Substitutions in a nanobody designed against a DUF1330 protein

The target is a DUF1330 domain-containing protein from Micrococcaceae.

Target sequence: MSAYVVVALEVNEEEQFAEYVEKVADSFGLYSVDVLASSSELEMIEGVAPSERIVILRFESPERARSWYSSPEYQRALPLRHAAADTKFMVTVKGLALA

Starting nanobody, numbered sequentially along the chain: QVQLVESGGGLVQPGGSLRLSCVASGFTSSPSIRFFMGWFRQAPGKEREGLSRITLGDDGYTSYSDSVKGRFTISRDNAKNTVYLQMNSLKPEDTAVYYCARNVVDLRLGEFKRYWGQGTQVTVSS

This is the structural model for those sequences.
Amino acid sequence: MSAYVVVALEVNEEEQFAEYVEKVADSFGLYSVDVLASSSELEMIEGVAPSERIVILRFESPERARSWYSSPEYQRALPLRHAAADTKFMVTVKGLALA
Amino acid sequence: QVQLVESGGGLVQPGGSLRLSCVASGFTSSPSIRFFMGWFRQAPGKEREGLSRITLGDDGYTSYSDSVKGRFTISRDNAKNTVYLQMNSLKPEDTAVYYCARNVVDLRLGEFKRYWGQGTQVTVSS
Repeated sequence: MSAYVVVALEVNEEEQFAEYVEKVADSFGLYSVDVLASSSELEMIEGVAPSERIVILRFESPERARSWYSSPEYQRALPLRHAAADTKFMVTVKGLALA
Repeated sequence: QVQLVESGGGLVQPGGSLRLSCVASGFTSSPSIRFFMGWFRQAPGKEREGLSRITLGDDGYTSYSDSVKGRFTISRDNAKNTVYLQMNSLKPEDTAVYYCARNVVDLRLGEFKRYWGQGTQVTVSS
């Protein structure tokens, strides 16, 4: 059962955010994760977007996503995101079971 | 177009060694782009497992999973766009398809993308 990590961000400090992205890429080194979306090119269809940037990651399971978030590599990156961006939300969403 | 090609798999007896190679081609480089490479494996019925990763920048920083630390060594030859996995003291439980992966980070855009090779089979059997 897959898990999706969805993040809504407002980036305030571009250079520091780039440093965060580099360290996040490092934190993925031992995890099987797919980056499905990382974009500020949002097209509003209905409602109000929570932020200018949406990131969508796919992990093989909720347990893998939690393990990644708690990993030393990611935890070292985390302060950079908090300093460089306003995080509107970061959530895990369970994937649908395959029939 | 971008491509990762693994090679060096095969059949080996327990205690033996293999050296895998992963050749990258078609990737665009620039001062704002960073590359990371790693090795993964997947045995039948199991989740894909990360084994080792290396940065391709000047520091060449490496790390390993506990399951392979001390037995496997990742290395690189940036001039050949190649990373290697030296696998020593192989055990039957190391039998799997081995994949290389390449992370591409665009620092200007703050974006990340990961690419996978098609895999090479490693079988460790008496």

All structures and outcomes described here come from computer predictions, and none has been measured.

Given tyrosine in place of Leu107 in the binder's CDR3, binding is expected to diminish. Leucine rests against Ala18 and Glu22 on a target helix, whereas tyrosine keeps only Ala18. Losing Glu22 may outweigh the backbone hydrogen bond that appears between binder Gly110 and target Ser38. The starting design remains the parent, meaning the best design so far, on which the next variant is built.

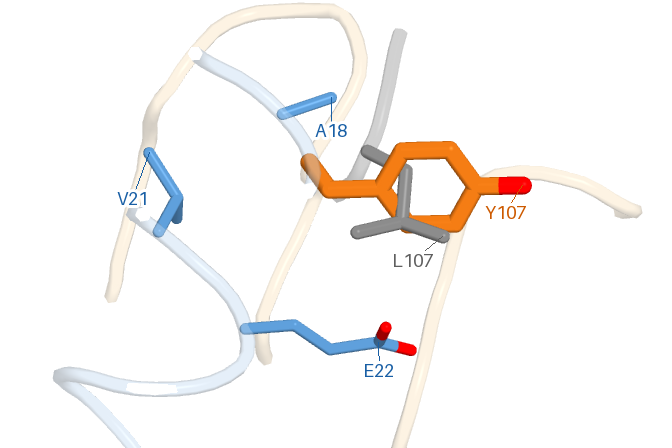
Tyrosine (orange) in place of Leu107 (gray), with target Ala18, Val21 and Glu22 in blue. Throughout, dashed lines are the polar contacts of just the one model drawn; the text counts only contacts that most of the models share.

Once tyrosine is introduced in place of Asn103 in CDR3, the predicted interaction stays about the same, and the parent is kept. Asparagine hydrogen-bonds to the backbone of target Ala25, while tyrosine only grazes Phe28, Gly29 and Tyr31. Among other shifts, binder Arg114 trades its hold on target Phe28 and Tyr31 for a salt bridge with Asp34, so gains and losses may cancel.

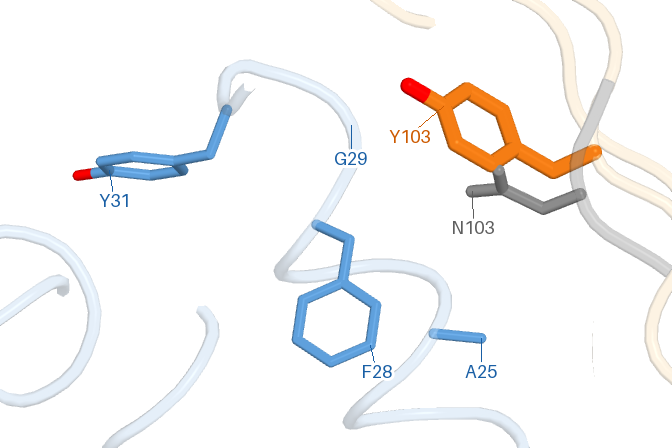
Tyrosine in place of Asn103, with target Ala25, Phe28, Gly29 and Tyr31.

The variant with isoleucine in place of Phe112 in CDR3 looks, in the prediction, like a far better binder and becomes the parent. Phenylalanine touches target Ala25, Phe28 and the strand residue Val35. Isoleucine gives up Val35 and settles along the helix against Val21, Val24, Ala25 and Phe28. Its branched aliphatic shape probably fits this nonpolar surface better than a flat ring, even though binder Arg114 loses touch with target Phe28.

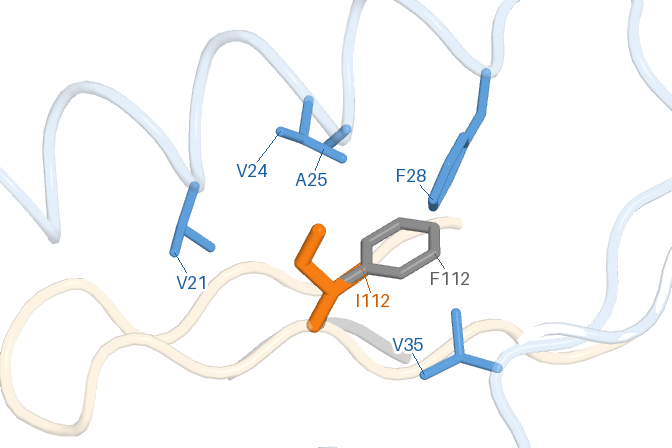
Isoleucine in place of Phe112, with target Val21, Val24, Ala25, Phe28 and Val35.

Grafting arginine in place of Phe36 in CDR1 and phenylalanine in place of Ile112 onto the parent greatly loosens its modelled grip, and both are dropped. Arginine exchanges packing against target Glu22, Ala25 and Asp26 for salt bridges with Glu22 and Asp26. The restored ring at 112 meets target Phe28 and Val35 but abandons Val21, Val24 and Ala25. The previous variant suggests that this reversal could explain the loss, leaving the arginine's own effect uncertain.

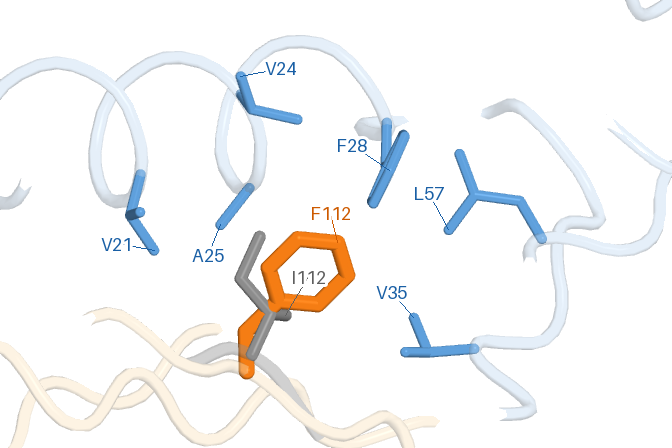
Phenylalanine in place of Ile112, with target Val21, Val24, Ala25, Phe28 and Val35.

The variant with isoleucine in place of Arg53 in the binder's CDR2, set against the parent, is predicted to bind far more weakly and is discarded. Arginine forms a salt bridge with target Asp26, hydrogen-bonds to its backbone and lies against Gly29 and Leu30. Isoleucine retains only Gly29, and binder Arg34, Phe36 and Asn103 also lose contacts with the helix. This site appears to need arginine's reach and positive charge.

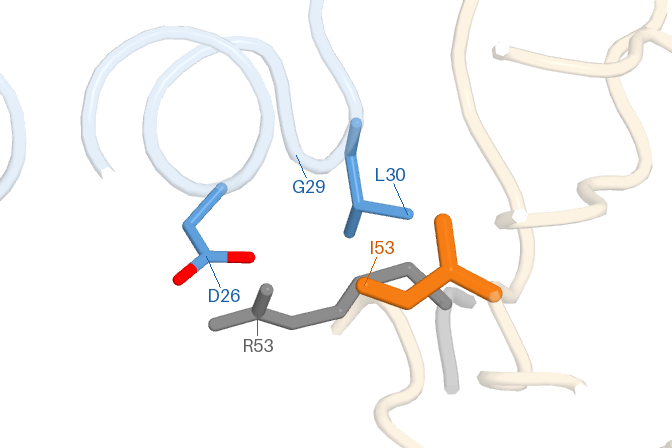
Isoleucine in place of binder Arg53, with target Asp26, Gly29 and Leu30.

Given serine in place of Met37 in CDR1 and phenylalanine in place of Gly110 in CDR3, binding is expected to improve, and both are carried forward. Position 37 has no stable target contact either way. Glycine offers only a backbone hydrogen bond to the target's own Arg53. Phenylalanine keeps it, adds another to Ser38, and lays its ring against target Glu14, Phe17, Ala18, Val21 and Arg53. Covering this partly nonpolar patch is the likelier source of the gain, though neither substitution is tested alone.

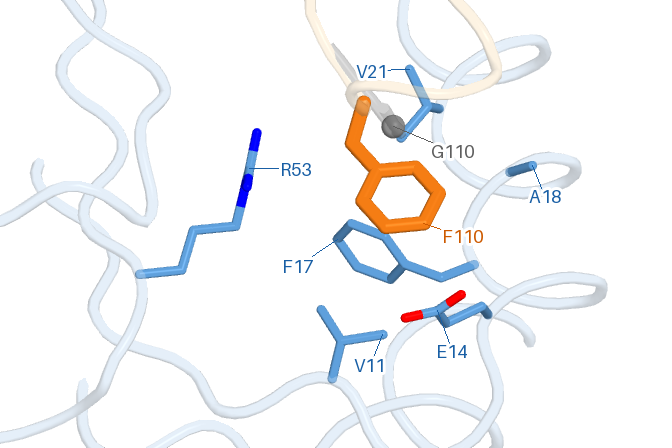
Phenylalanine in place of Gly110, with target Glu14, Phe17, Ala18, Val21 and Arg53.

Once histidine is introduced in place of Arg34 in CDR1, with tyrosine in place of Leu109 in CDR3, the computed interaction weakens sharply, so the parent stays. Histidine still touches target Glu22, but a hydrogen bond replaces the salt bridge. Tyrosine merely brushes target Arg53, where leucine made a backbone hydrogen bond. Reduced positive charge near the acidic helix, a disturbed CDR3, or both could be responsible.

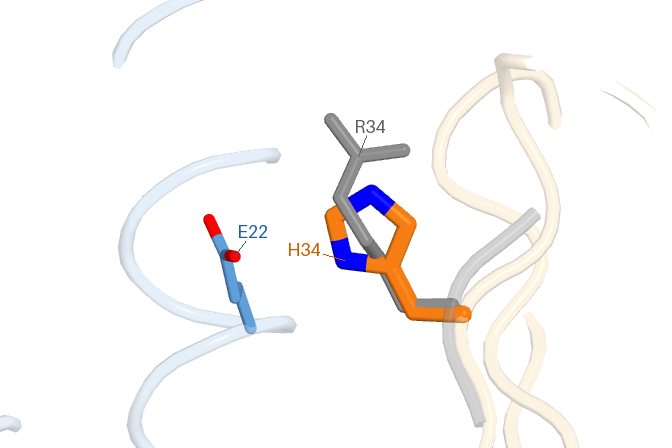
Histidine in place of Arg34, with target Glu22.

The variant with valine in place of Phe36 and arginine in place of Leu107 looks neither better nor worse in the prediction and is not adopted. Valine keeps target Asp26 but loses Ala25. Arginine stays against target Ala18 and forms salt bridges with Glu15 and Glu22, while binder Val105 picks up target Val21 and Glu22. These gains may offset the missing ring, or each substitution may simply be tolerated.

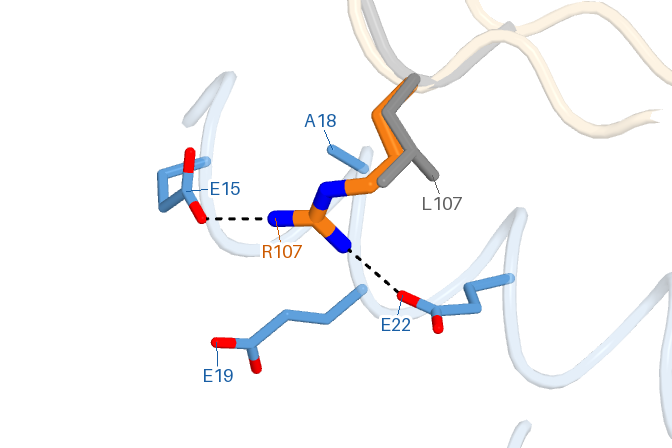
Arginine in place of Leu107, with target Glu15, Ala18, Glu19 and Glu22.

Grafting serine in place of Tyr61 in CDR2 and glutamine in place of Arg114 in CDR3 onto the parent improves its predicted grip, and this variant becomes the parent. Binder position 61 makes no lasting target contact before or after. Glutamine preserves arginine's hydrogen bonds to the backbone of target Phe28 and Tyr31 and adds Val33. An amide can both donate and accept hydrogen bonds, which may suit this exposed backbone. Binder Val105 also comes against target Val21 and Ala25, but the credit cannot be divided between the substitutions.

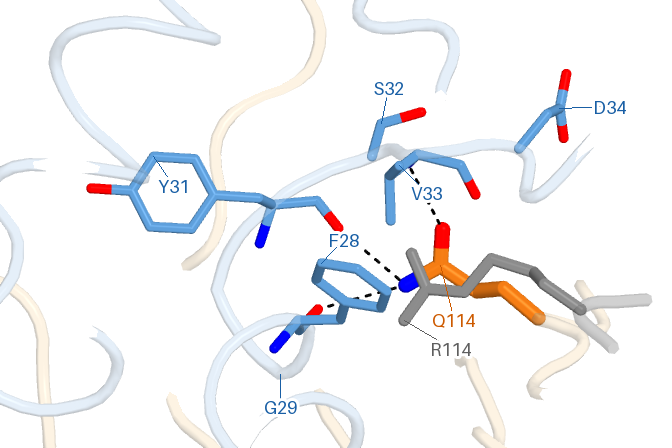
Glutamine in place of Arg114, with target Phe28, Tyr31, Ser32 and Val33.

The variant with tyrosine in place of Val105 and methionine in place of Phe110, both in CDR3, is a weaker predicted binder than the parent and is set aside. Tyrosine keeps valine's partners, adds target Glu22 and hydrogen-bonds to the backbone of Ala18. Methionine, however, holds only Phe17 and Ala18 of the target patch that phenylalanine covered, and binder Leu107 lifts off the helix. Either the thinner packing at 110 or crowding by tyrosine could account for the decline.

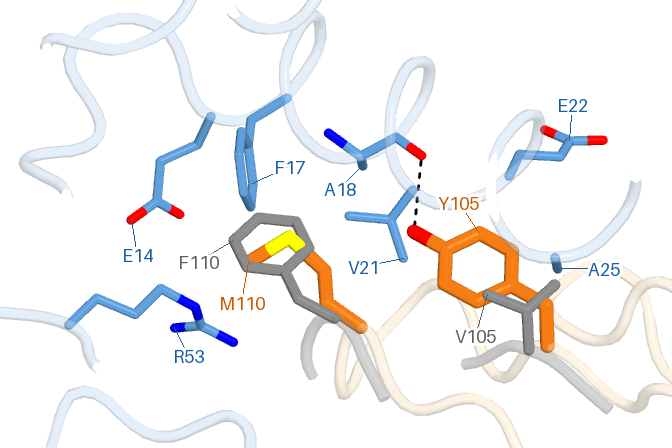
Tyrosine in place of Val105 and methionine in place of Phe110, with target Phe17, Ala18, Val21, Glu22 and Ala25.

Given leucine in place of Gly38 in CDR1 and aspartate in place of Leu109, the model expects greatly diminished binding, and neither is kept. The new leucine presses on target Gly29, which glycine scarcely reached, and aspartate gains a backbone hydrogen bond to target Arg53. Meanwhile binder Phe40, Arg53 and Ile112 lose target Gly29, Leu30 and Val24, respectively. Bulk at 38 may wedge the surfaces apart, although extra negative charge facing an acidic target could also hurt.

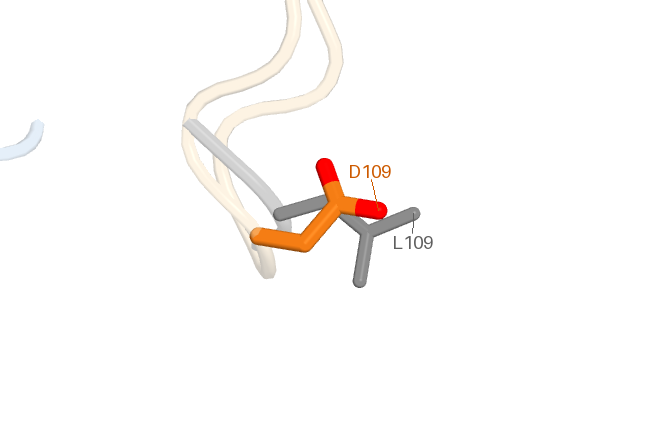
Aspartate in place of Leu109, with no target residue near enough to be drawn.

Once lysine is introduced in place of Arg34, with serine in place of Asp58 in CDR2, the modelled interaction persists essentially unaltered, and the parent stands. Neither residue at 58 engages the target steadily. Lysine lies against target Glu22 without arginine's salt bridge. That particular bridge therefore seems dispensable, and a long, positively charged side chain may be enough.

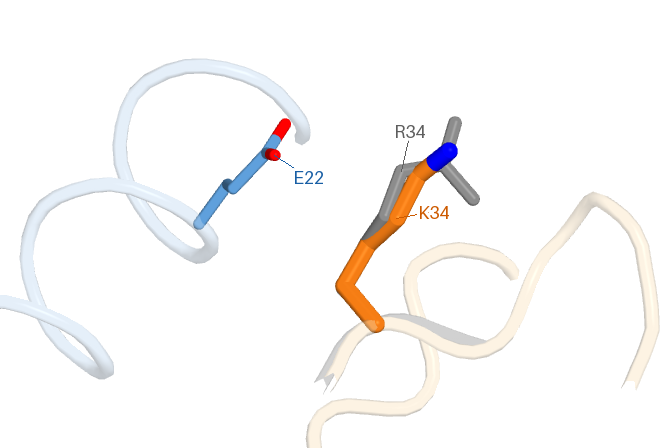
Lysine in place of Arg34, with target Glu22.

The variant with glycine in place of Asp59 in CDR2 and glutamate in place of Phe110 looks like a far worse binder in the model and is dropped. Position 59 has no stable target contact in either form. Glutamate makes a salt bridge with target Arg53, but retains packing only with Phe17 and brings its charge close to Glu14. Lost nonpolar contact and charge repulsion probably outweigh the new bridge, though glycine could also loosen CDR2.

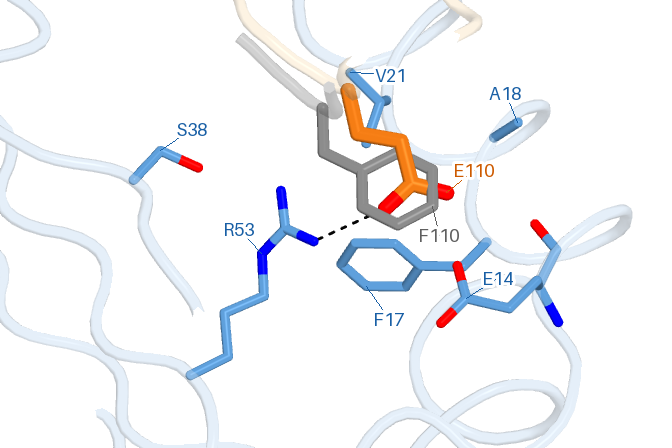
Glutamate in place of Phe110, with target Glu14, Phe17, Ala18, Val21 and Arg53.

Grafting tryptophan in place of Asn103 and valine in place of Gln114 onto the parent leaves its predicted grip about unchanged, so neither is retained. Both positions give up their hydrogen bonds to the target backbone. Tryptophan instead leans on target Phe28 and Gly29, while valine only skims Val33, Asp34 and Val35. New packing may compensate, and glutamine's hydrogen bonds do not appear essential in this setting.

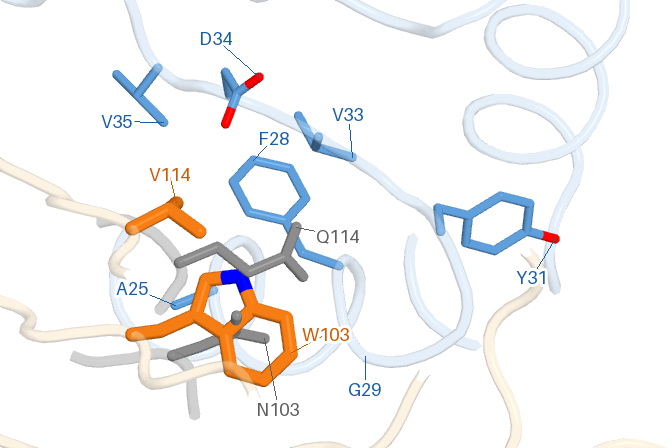
Tryptophan in place of Asn103 and valine in place of Gln114, with target Ala25, Phe28, Gly29, Tyr31 and Val33.

The variant with tyrosine in place of Arg34 and phenylalanine in place of Val105, set against the parent, is a far weaker predicted binder and is rejected. In the parent, arginine pairs with target Glu22 and valine sits against Val21 and Ala25. The variant cannot be placed reliably on the target, so there are no new contacts to explain the result. Lost charge and added bulk are only possibilities.

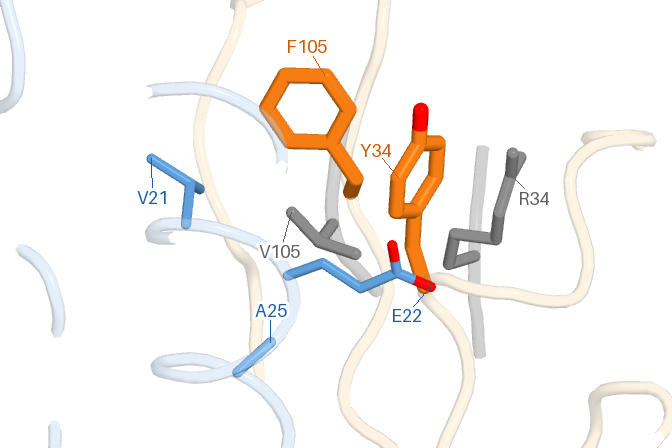
Tyrosine in place of Arg34 and phenylalanine in place of Val105, laid onto the parent's pose, with target Val21, Glu22 and Ala25.

Given serine in place of Arg34 and glutamate in place of Phe36, expected binding falls steeply, and the parent is kept. The original residues together cover target Glu22, Ala25 and Asp26, but the variant's position on the target is too uncertain to interpret. On chemical grounds, removing a positive charge and adding a negative one opposite these acidic residues should be unfavorable.

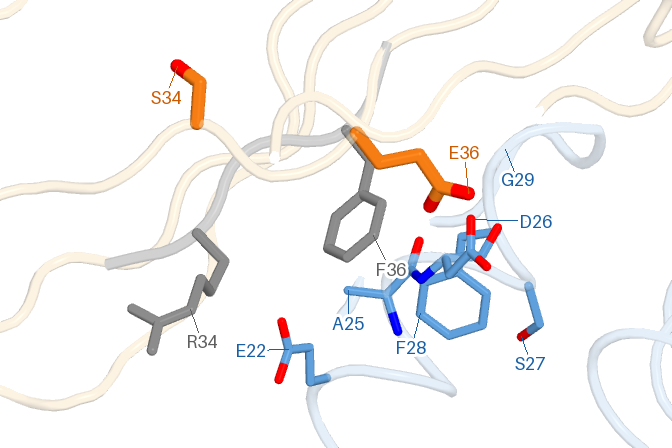
Serine in place of Arg34 and glutamate in place of Phe36, laid onto the parent's pose, with target Glu22, Ala25 and Asp26.

Once histidine is introduced in place of Glu111 and tyrosine in place of Ile112, both in CDR3, the computed interaction weakens, and neither goes forward. Either residue at 111 just brushes target Ser38. Tyrosine keeps target Ala25 and Phe28 but trades Val21 and Val24 for Val35. Phenylalanine makes the same contacts in the starting design, which supports the inference that rings fit here less well than isoleucine.

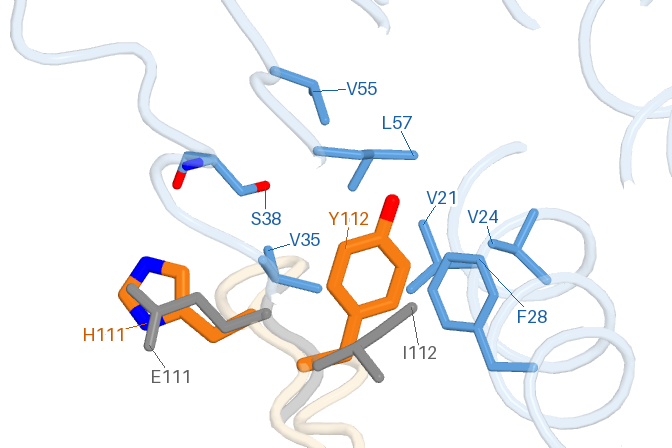
Histidine in place of Glu111 and tyrosine in place of Ile112, with target Val21, Val24, Phe28, Val35 and Ser38.

The variant with leucine in place of Phe110 and valine in place of Ile112 looks like a worse binder in the prediction, so the parent stays. Leucine preserves most of the ring's contacts but misses target Glu14, and valine no longer reaches target Val21 or Val24. Both substitutions are conservative, yet both shrink the side chain, suggesting that size matters as well as hydrophobicity in at least one of these places.

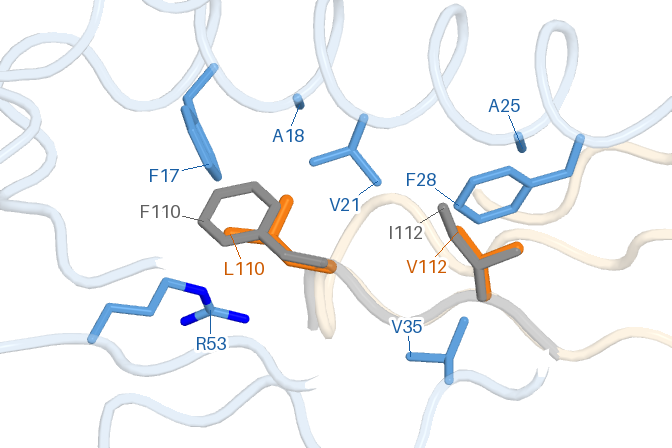
Leucine in place of Phe110 and valine in place of Ile112, with target Phe17, Ala18, Val21, Ala25 and Phe28.

The best design overall has serine in place of both Met37 and Tyr61, phenylalanine in place of Gly110, isoleucine in place of Phe112 and glutamine in place of Arg114. It is predicted to bind far better than the start, with a confidently modelled interface.

Final sequence: QVQLVESGGGLVQPGGSLRLSCVASGFTSSPSIRFFSGWFRQAPGKEREGLSRITLGDDGSTSYSDSVKGRFTISRDNAKNTVYLQMNSLKPEDTAVYYCARNVVDLRLFEIKQYWGQGTQVTVSS

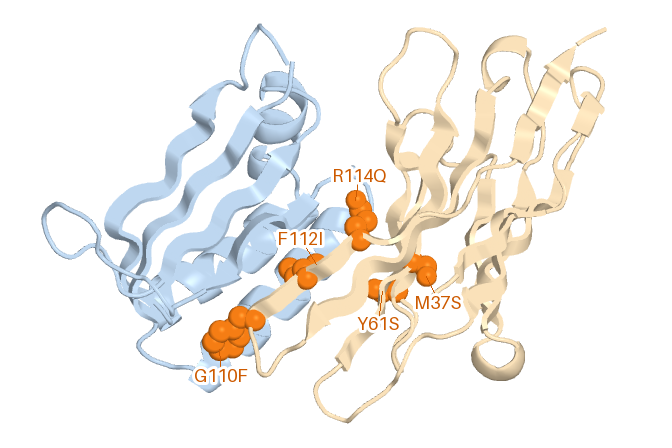
The whole final complex, with the target in pale blue, the binder in pale orange and side chains that differ from the start as orange spheres.

The predictions favor a binder that covers the nonpolar parts of the target's helical stretch from Glu14 to Gly29 and offers positive charge to its acidic residues. The clearest preferences, each tested alone, are isoleucine at binder position 112, against target Val21, Val24, Ala25 and Phe28, and arginine at binder position 53, paired with target Asp26. Paired substitutions also support phenylalanine at 110, over target Phe17, Ala18 and Val21, and arginine or lysine at 34, beside target Glu22. Glutamine at 114 appears to suit the target backbone from Phe28 to Val33 without being indispensable, and position 103 tolerates large rings. The serines at 37 and 61 have no demonstrated role of their own.

In the binder, the predictions argue against phenylalanine at 112, isoleucine at 53 and tyrosine at 107. With less certainty, because the substitutions come in pairs, they also disfavor tyrosine or valine at 112, smaller or acidic residues at 110, loss of positive charge at 34, acidic residues at 36 or 109, and added bulk at 38 or 105.